# Substitutions in a minibinder against a Kaistia XRE family regulator

The target is a DNA-binding XRE family transcriptional regulator from Kaistia, possibly a single domain of it.

Target sequence: MMSFVDVPTTTVVEGDTDPALADRVMAGRLQGVSALQALREARALSTTTLARLSGVAHDEIVAAESGKPIGVVERQALAAALDVPADMIKA

Starting minibinder: SEKEKKLIEFLKKLIDAAKELLKEYENGASKEEVKKRAEEIKAKIKEEYAEDLKNSKARIVFNALFNSDLKKLKKAIKAFAAAIKELEEQ

Computed backbone of the complex, before any changes:
Amino acid sequence: MMSFVDVPTTTVVEGDTDPALADRVMAGRLQGVSALQALREARALSTTTLARLSGVAHDEIVAAESGKPIGVVERQALAAALDVPADMIKA
Amino acid sequence: SEKEKKLIEFLKKLIDAAKELLKEYENGASKEEVKKRAEEIKAKIKEEYAEDLKNSKARIVFNALFNSDLKKLKKAIKAFAAAIKELEEQ
Repeated sequence: MMSFVDVPTTTVVEGDTDPALADRVMAGRLQGVSALQALREARALSTTTLARLSGVAHDEIVAAESGKPIGVVERQALAAALDVPADMIKA
Repeated sequence: SEKEKKLIEFLKKLIDAAKELLKEYENGASKEEVKKRAEEIKAKIKEEYAEDLKNSKARIVFNALFNSDLKKLKKAIKAFAAAIKELEEQ
């Protein structure tokens, strides 16, 4: 049940969501998945739910996940809805 | 362009109105009082600036500042003020 008895100087860190979130985005990029899509899926949100929470039109979210540029206002709204820094959504 | 300048000016008005709402909350107004004040501000904006609200960016900012969780208002003001500054650089 318990993990291996700790040795001095362990690198195992019980993580917060931020490092796992960055890993999800990086893994998505290797698979051709946009940062927006990776972040949305990490938050377990559908594109419809993200549209409702952010106020950004659903078709605009779909387009952004397909590679269309995201406007500065829209980026801030999406970041707020996803509870992530806006910089994570930049292309 | 003239259209972009008008948008930016309107977004700044939204930010200013939201800052006044935040000030009332920080001065001790109850959540119910702030909600009532927000409805008054929204009604006035919809009446006076109906044409400006046809712009999708304006609607996004309007809704985020006046139709969402009051706990998020200060953060939203900061975020959209930053977005406005970036728009001015384009």

All structures and binding outcomes here are computed predictions, with no affinity measurements behind them.

## Step 1: F80M

F80, in binder helix 4, rests against target V73, Q76 and A77. With methionine there, the design is predicted to bind worse. M80 keeps Q76 and A77 but misses V73, and binder A83 and L87 lose target V72. Although binder K75 gains a salt bridge to target D83, the ring probably fills this surface better than a flexible chain.

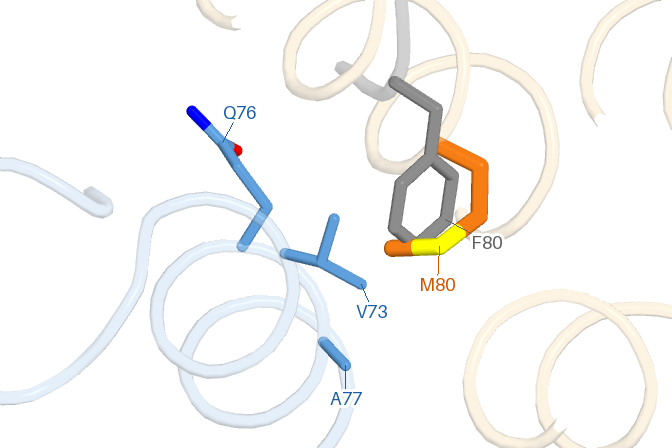
F80M beside target V73, Q76 and A77, with the old side chain gray, the new one orange and target residues blue. Each close-up shows one of several predicted models, with close polar atoms joined by dashes; the text follows the consensus of the predictions, so the two can differ.

## Step 2: L87A and Q90N

L87, in helix 4, lies against target V72, which the binder's terminal Q90 only grazes. The variant is predicted to bind far worse. It has no reliable pose. Losing leucine's hydrophobic cover of V72 is a plausible cause, but Q90N may contribute.

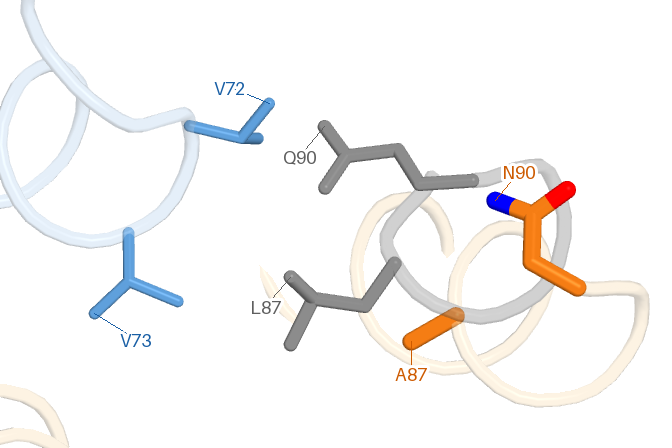
L87A and Q90N with target V72 and V73.

## Step 3: L87F

The binder leucine that meets target V72 now becomes phenylalanine. The design is predicted to bind worse. F87 only brushes V72, and binder A83 loses that contact, suggesting that a rigid ring fits poorly here despite being hydrophobic.

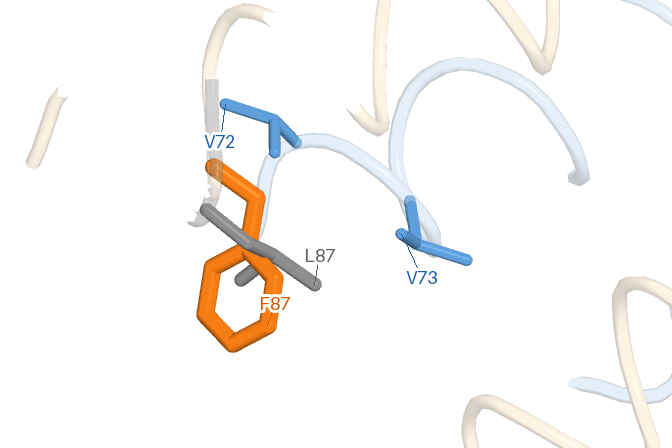
L87F with target V72 and V73.

## Step 4: V61D, A83G and L87I

V61, in helix 3, skims target V73. In helix 4, A83 touches target V72 and V73, and L87 touches V72. Together, the substitutions give a design predicted to bind far worse. Its placement is uncertain. Aspartate brings charge near a nonpolar patch and glycine can destabilize a helix, but no single cause can be isolated.

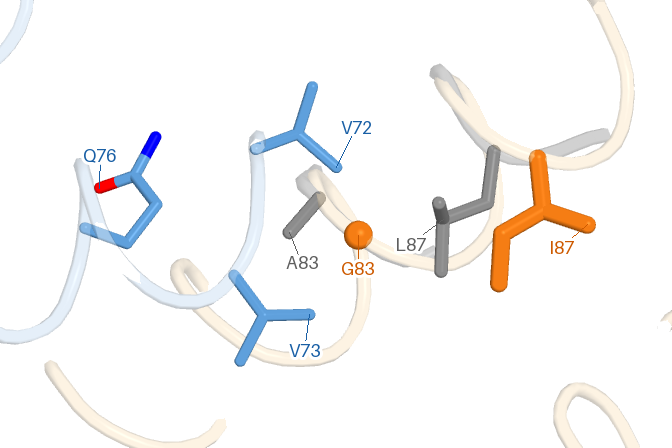
A83G and L87I, overlaid on the earlier design's pose, with target V72, V73 and Q76.

## Step 5: V61M, A79S and Q90I

Binder V61 and Q90 lightly touch target V73 and V72, respectively, while A79 in helix 4 sits against target Q76. This combination is predicted to bind far worse. M61 meets V73 more fully, S79 keeps Q76, and I90 has no lasting contact. These modest changes do not explain so large a drop.

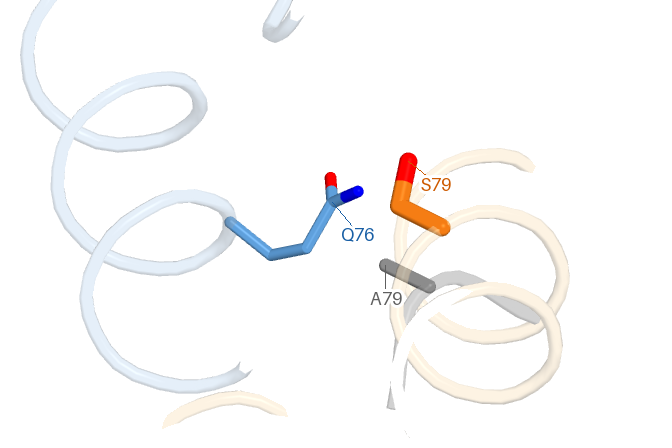
A79S with target Q76.

## Step 6: E86D

E86, in helix 4, contacts target V72 and forms a salt bridge with target R75. Shortened to aspartate, it yields a design predicted to bind far worse. D86 still touches V72, but the bridge is gone. Since the charge is unchanged, side-chain reach or aspartate's poorer fit in helices may be responsible.

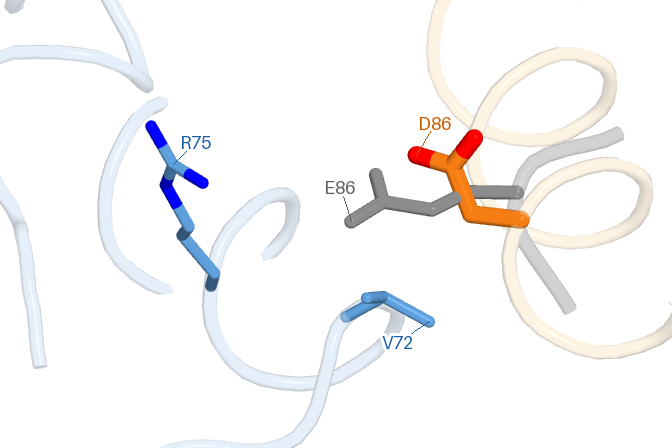
E86D with target V72 and R75.

## Step 7: K57F

K57, in helix 3, lies along target V73 and pairs with the charge of target E74. The phenylalanine variant is predicted to bind far worse. No dependable pose emerges. A bulky ring may crowd this spot while offering E74 no polar partner.

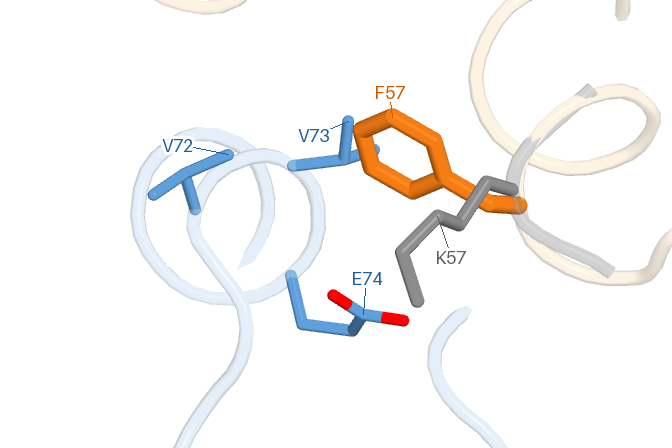
K57F, overlaid on the earlier design's pose, with target V72, V73 and E74.

## Step 8: K57S and A82E

Binder K57, which contacts target V73 and E74, becomes serine, and A82, which has no stable contact from helix 4, becomes glutamate. The pair is predicted to bind better and is carried forward. S57 keeps V73 and hydrogen-bonds to E74, E82 grazes target Q76, and binder V61 settles against V73. The salt bridge thus appears dispensable, although neither substitution can be credited alone.

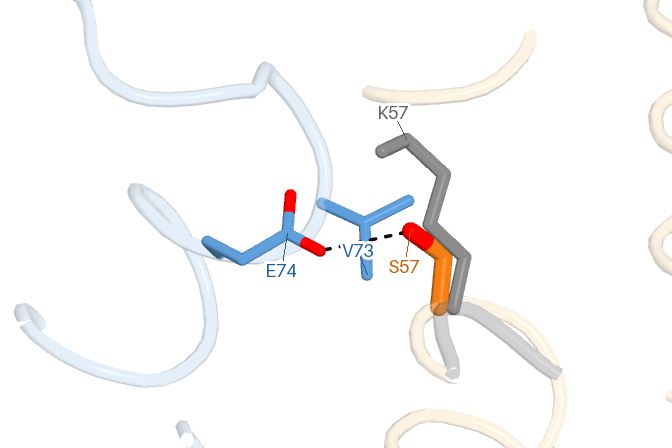
K57S with target V73 and E74.

## Step 9: A76F

A76, in helix 4, makes no consistent contact with the target. With phenylalanine in its place, the design is predicted to bind better and becomes the best design so far. F76 reaches target S54, A77, A80 and A81, probably filling space that these small residues leave open.

Nearby, binder K72 gains a hydrogen bond to the target A81 backbone, and binder K75 meets target A80. Some contacts are given up, including the bond from binder S57 to target E74.

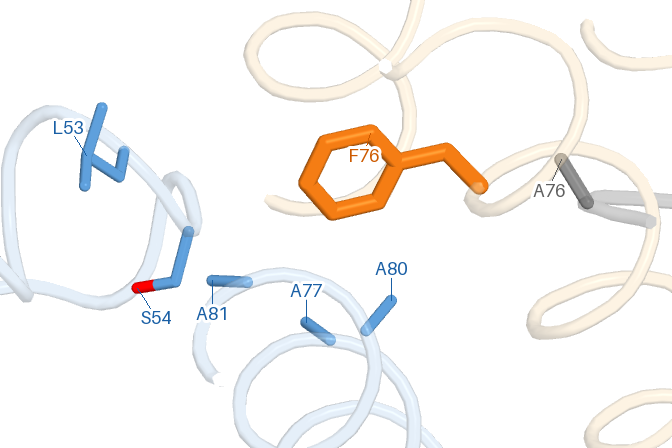
A76F with target L53, S54, A77, A80 and A81.

## Step 10: E47K

E47, in helix 2, has no persistent target contact. After the charge reversal, the design is predicted to bind about as well as before. K47 makes no contact either, which probably explains the indifference, and E47 is retained.

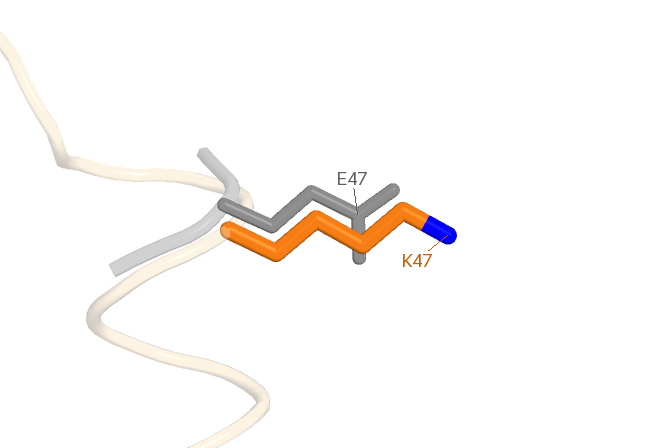
E47K, with no target residue near enough to draw.

## Step 11: I60Q, A64S and L87M

In helix 3, I60 covers target G55, V56, V73 and E74, and A64 grazes target S54. Binder L87 meets target V72. The new variant is predicted to bind far worse than the best design so far. S64 hydrogen-bonds to the S54 backbone and M87 keeps V72, but Q60 loses G55, and binder K72 and F76 lose target A81. A longer polar residue may suit position 60 poorly, though its effect is not isolated.

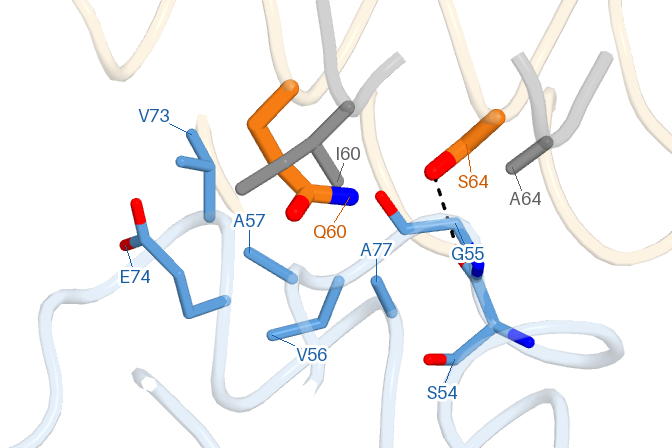
I60Q and A64S with target S54, G55, V56, V73, E74 and neighbors.

## Step 12: I60R

Binder I60, set against target G55, V56, V73 and E74, now changes alone. With arginine, the design is predicted to bind far worse. It cannot be placed with confidence. Despite acidic target residues nearby, the site probably lacks room for a long, charged side chain.

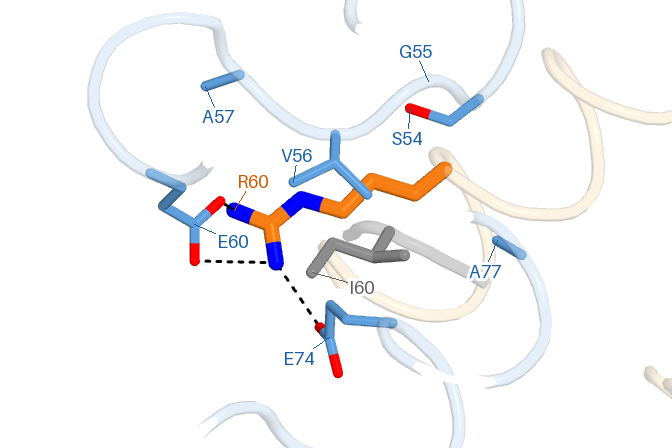
I60R with target G55, V56, E60, E74 and neighbors.

## Step 13: K72E, A79L and E86M

All three positions lie in helix 4. K72 bonds to the target A81 backbone, A79 touches target Q76, and E86 engages target V72, R75 and Q76. The resulting design is predicted to bind far worse. Its pose shifts: E72 makes no lasting contact, M86 keeps only V72, and binder K75 loses its salt bridge to target D83. L79 adds a backbone hydrogen bond to Q76, but that apparently cannot offset the combined disruption.

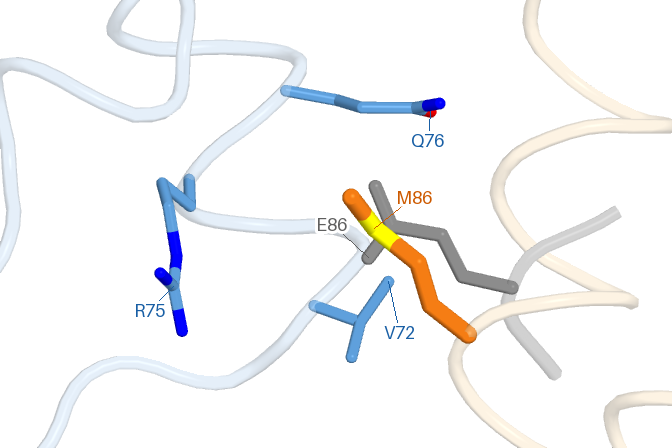
E86M with target V72, R75 and Q76.

## Step 14: K36R, I60T and K72L

K36, in helix 2, has no steady partner. Binder I60 contacts target G55, V56, V73 and E74, and binder K72 bonds to the target A81 backbone. This variant is predicted to bind better, and all three substitutions are carried forward.

R36 remains free, T60 keeps G55, V56 and V73, and L72 brushes target L53 and A80. Binder L21, K35 and A38 now gather around target F4, while binder F76 loses A81. Threonine's compact, branched shape may preserve isoleucine's fit, and covering F4 may help, but the contributions cannot be separated.

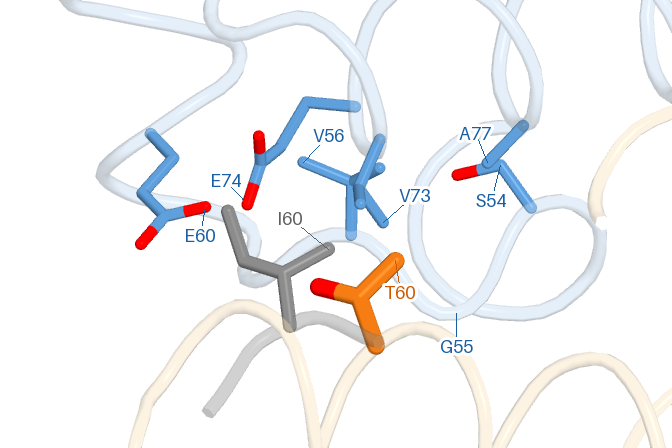
I60T with target G55, V56, V73, E74 and neighbors.

## Step 15: K42R, D69E and K71S

K42, in helix 2, hydrogen-bonds to the target M2 backbone. Binder loop residue D69 touches target V5, sits near the like-charged D6 and bonds to the V7 backbone. K71, in helix 4, also bonds to V7 and forms a salt bridge with D6.

The variant is predicted to bind about equally well and is not kept. R42 only grazes target F4 and S71 has no stable contact, while E69 turns to target L53 and forms a salt bridge with R52. The gains may balance the losses.

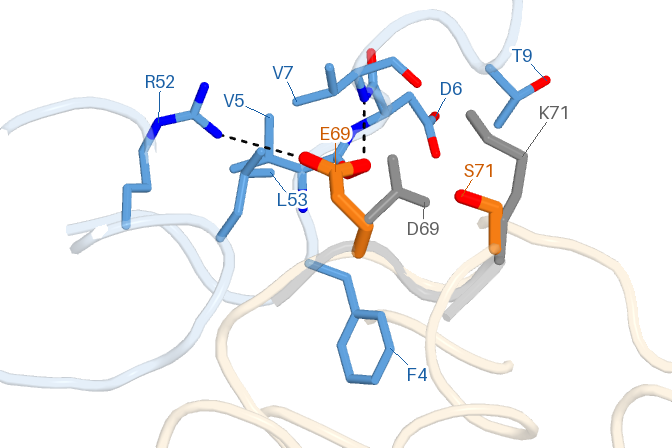
D69E and K71S with target V5, D6, V7, R52, L53 and neighbors.

## Step 16: L11F and A83W

L11, in helix 1, skims target V73, and binder A83 sits against target V73 and Q76. With both enlarged, the design is predicted to bind far worse. F11 has no regular contact, W83 meets target V72 and V73, and binder L21, K35 and A38 lose target F4. The added bulk may tilt the binder or disturb its core, and either substitution could be responsible.

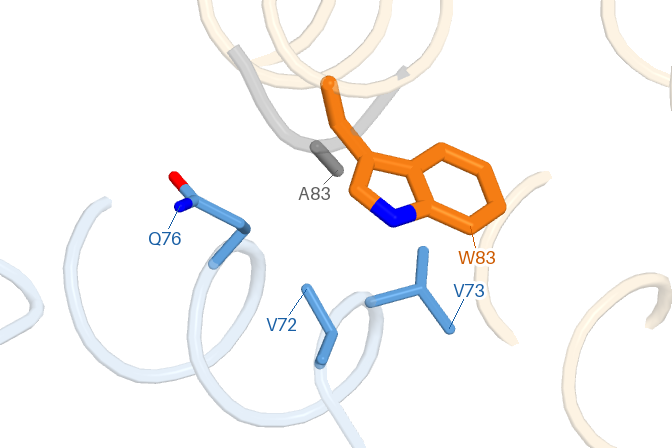
A83W with target V72, V73 and Q76.

## Step 17: E86Q and L87V

Binder E86 and L87 both touch target V72, and E86 also pairs with target R75. The variant is predicted to bind much like the best design so far, which stays in place. Q86 and V87 keep V72, but the salt bridge disappears. Elsewhere, binder S56 gains a hydrogen bond to target E60, and binder T60 loses target V73. Alongside E86D, this suggests that length matters more than charge at position 86.

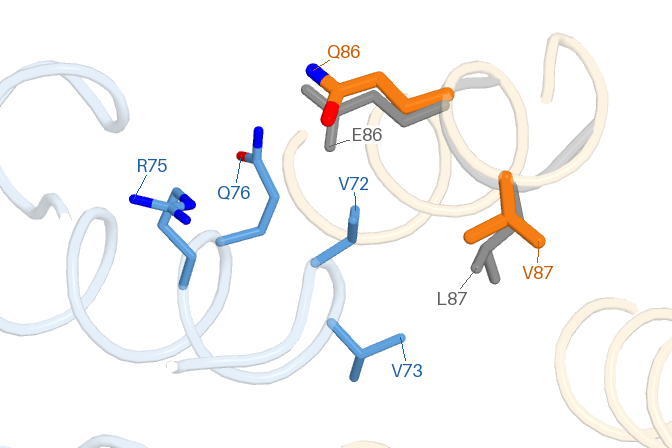
E86Q and L87V with target V72, V73, R75 and Q76.

## Step 18: K35R, N67G and L70V

K35 in helix 2 and L70 in helix 4 contact target F4. Binder loop residue N67 touches target M2 and makes a backbone hydrogen bond with target R52. The design is predicted to bind neither better nor worse, and is set aside. None of the new residues holds a contact, binder L21 and A38 lose F4, and binder S68 loses its backbone bond to target V5. The target's N-terminal segment may therefore contribute little.

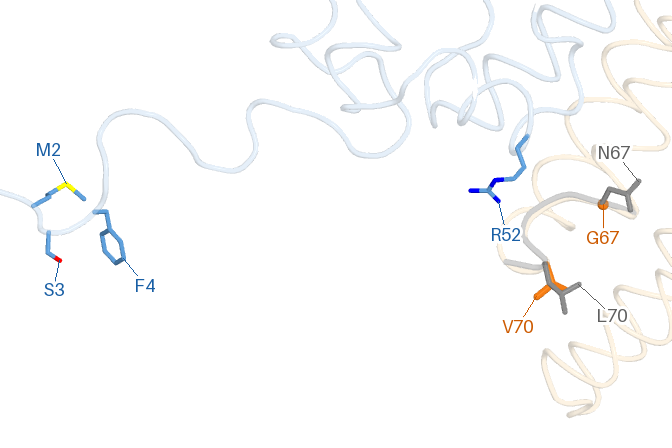
N67G and L70V with target M2, S3, F4 and R52.

## Step 19: N63S

N63, in helix 3, just reaches target G55. The serine variant is predicted to bind about the same, so N63 stays. S63 sits more closely against G55, while binder N67 loses its backbone bond to target R52, and these small changes may cancel.

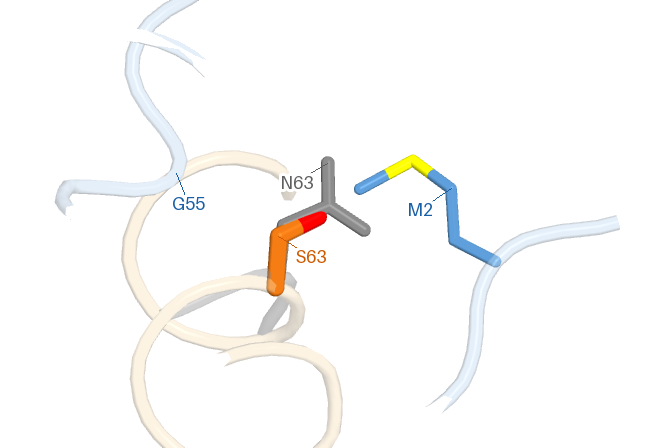
N63S with target M2 and G55.

## Final design and target preferences

The best design overall comes from step 14 and carries K36R, K57S, I60T, K72L, A76F and A82E. It is predicted to bind far better than the starting design, with a confidently modelled interface.

Final sequence: SEKEKKLIEFLKKLIDAAKELLKEYENGASKEEVKRRAEEIKAKIKEEYAEDLKNSSARTVFNALFNSDLKLLKKFIKAFAEAIKELEEQ

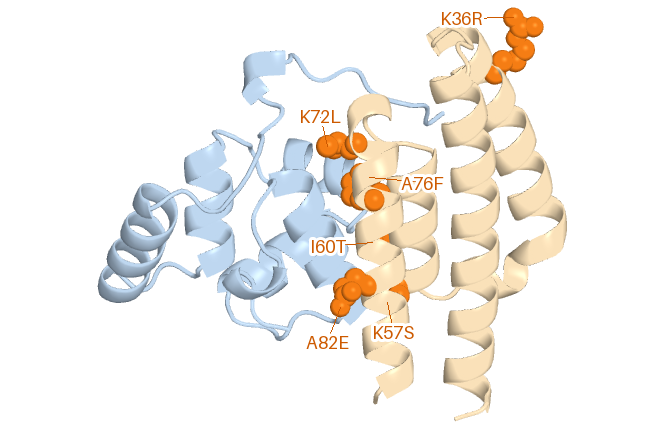
The final complex, with the target pale blue, the binder pale orange and side chains that differ from the start as orange spheres.

The predictions favor a binder whose helix 4 follows the target helix from V72 to A81. Phenylalanine suits binder position 76, over target S54, A77 and A80, and is the only substitution to improve predicted binding alone. Position 80, against target V73 and A77, prefers phenylalanine to methionine. Alanine remains the safest choice at 79 and 83, although alternatives appear only in combinations. Beside target V72, position 86 favors the length of glutamate or glutamine, and 87 an aliphatic residue such as leucine or valine.

In helix 3, the predictions favor a polar residue at 57, serine or lysine, facing target E74. Position 60 suits a compact, branched residue, threonine or isoleucine, against target G55, V56 and V73. Contacts with the target's N-terminal segment appear more expendable.

The clearest substitutions to avoid, each predicted to weaken binding alone, are phenylalanine at binder 57 or 87, arginine at 60, methionine at 80 and aspartate at 86.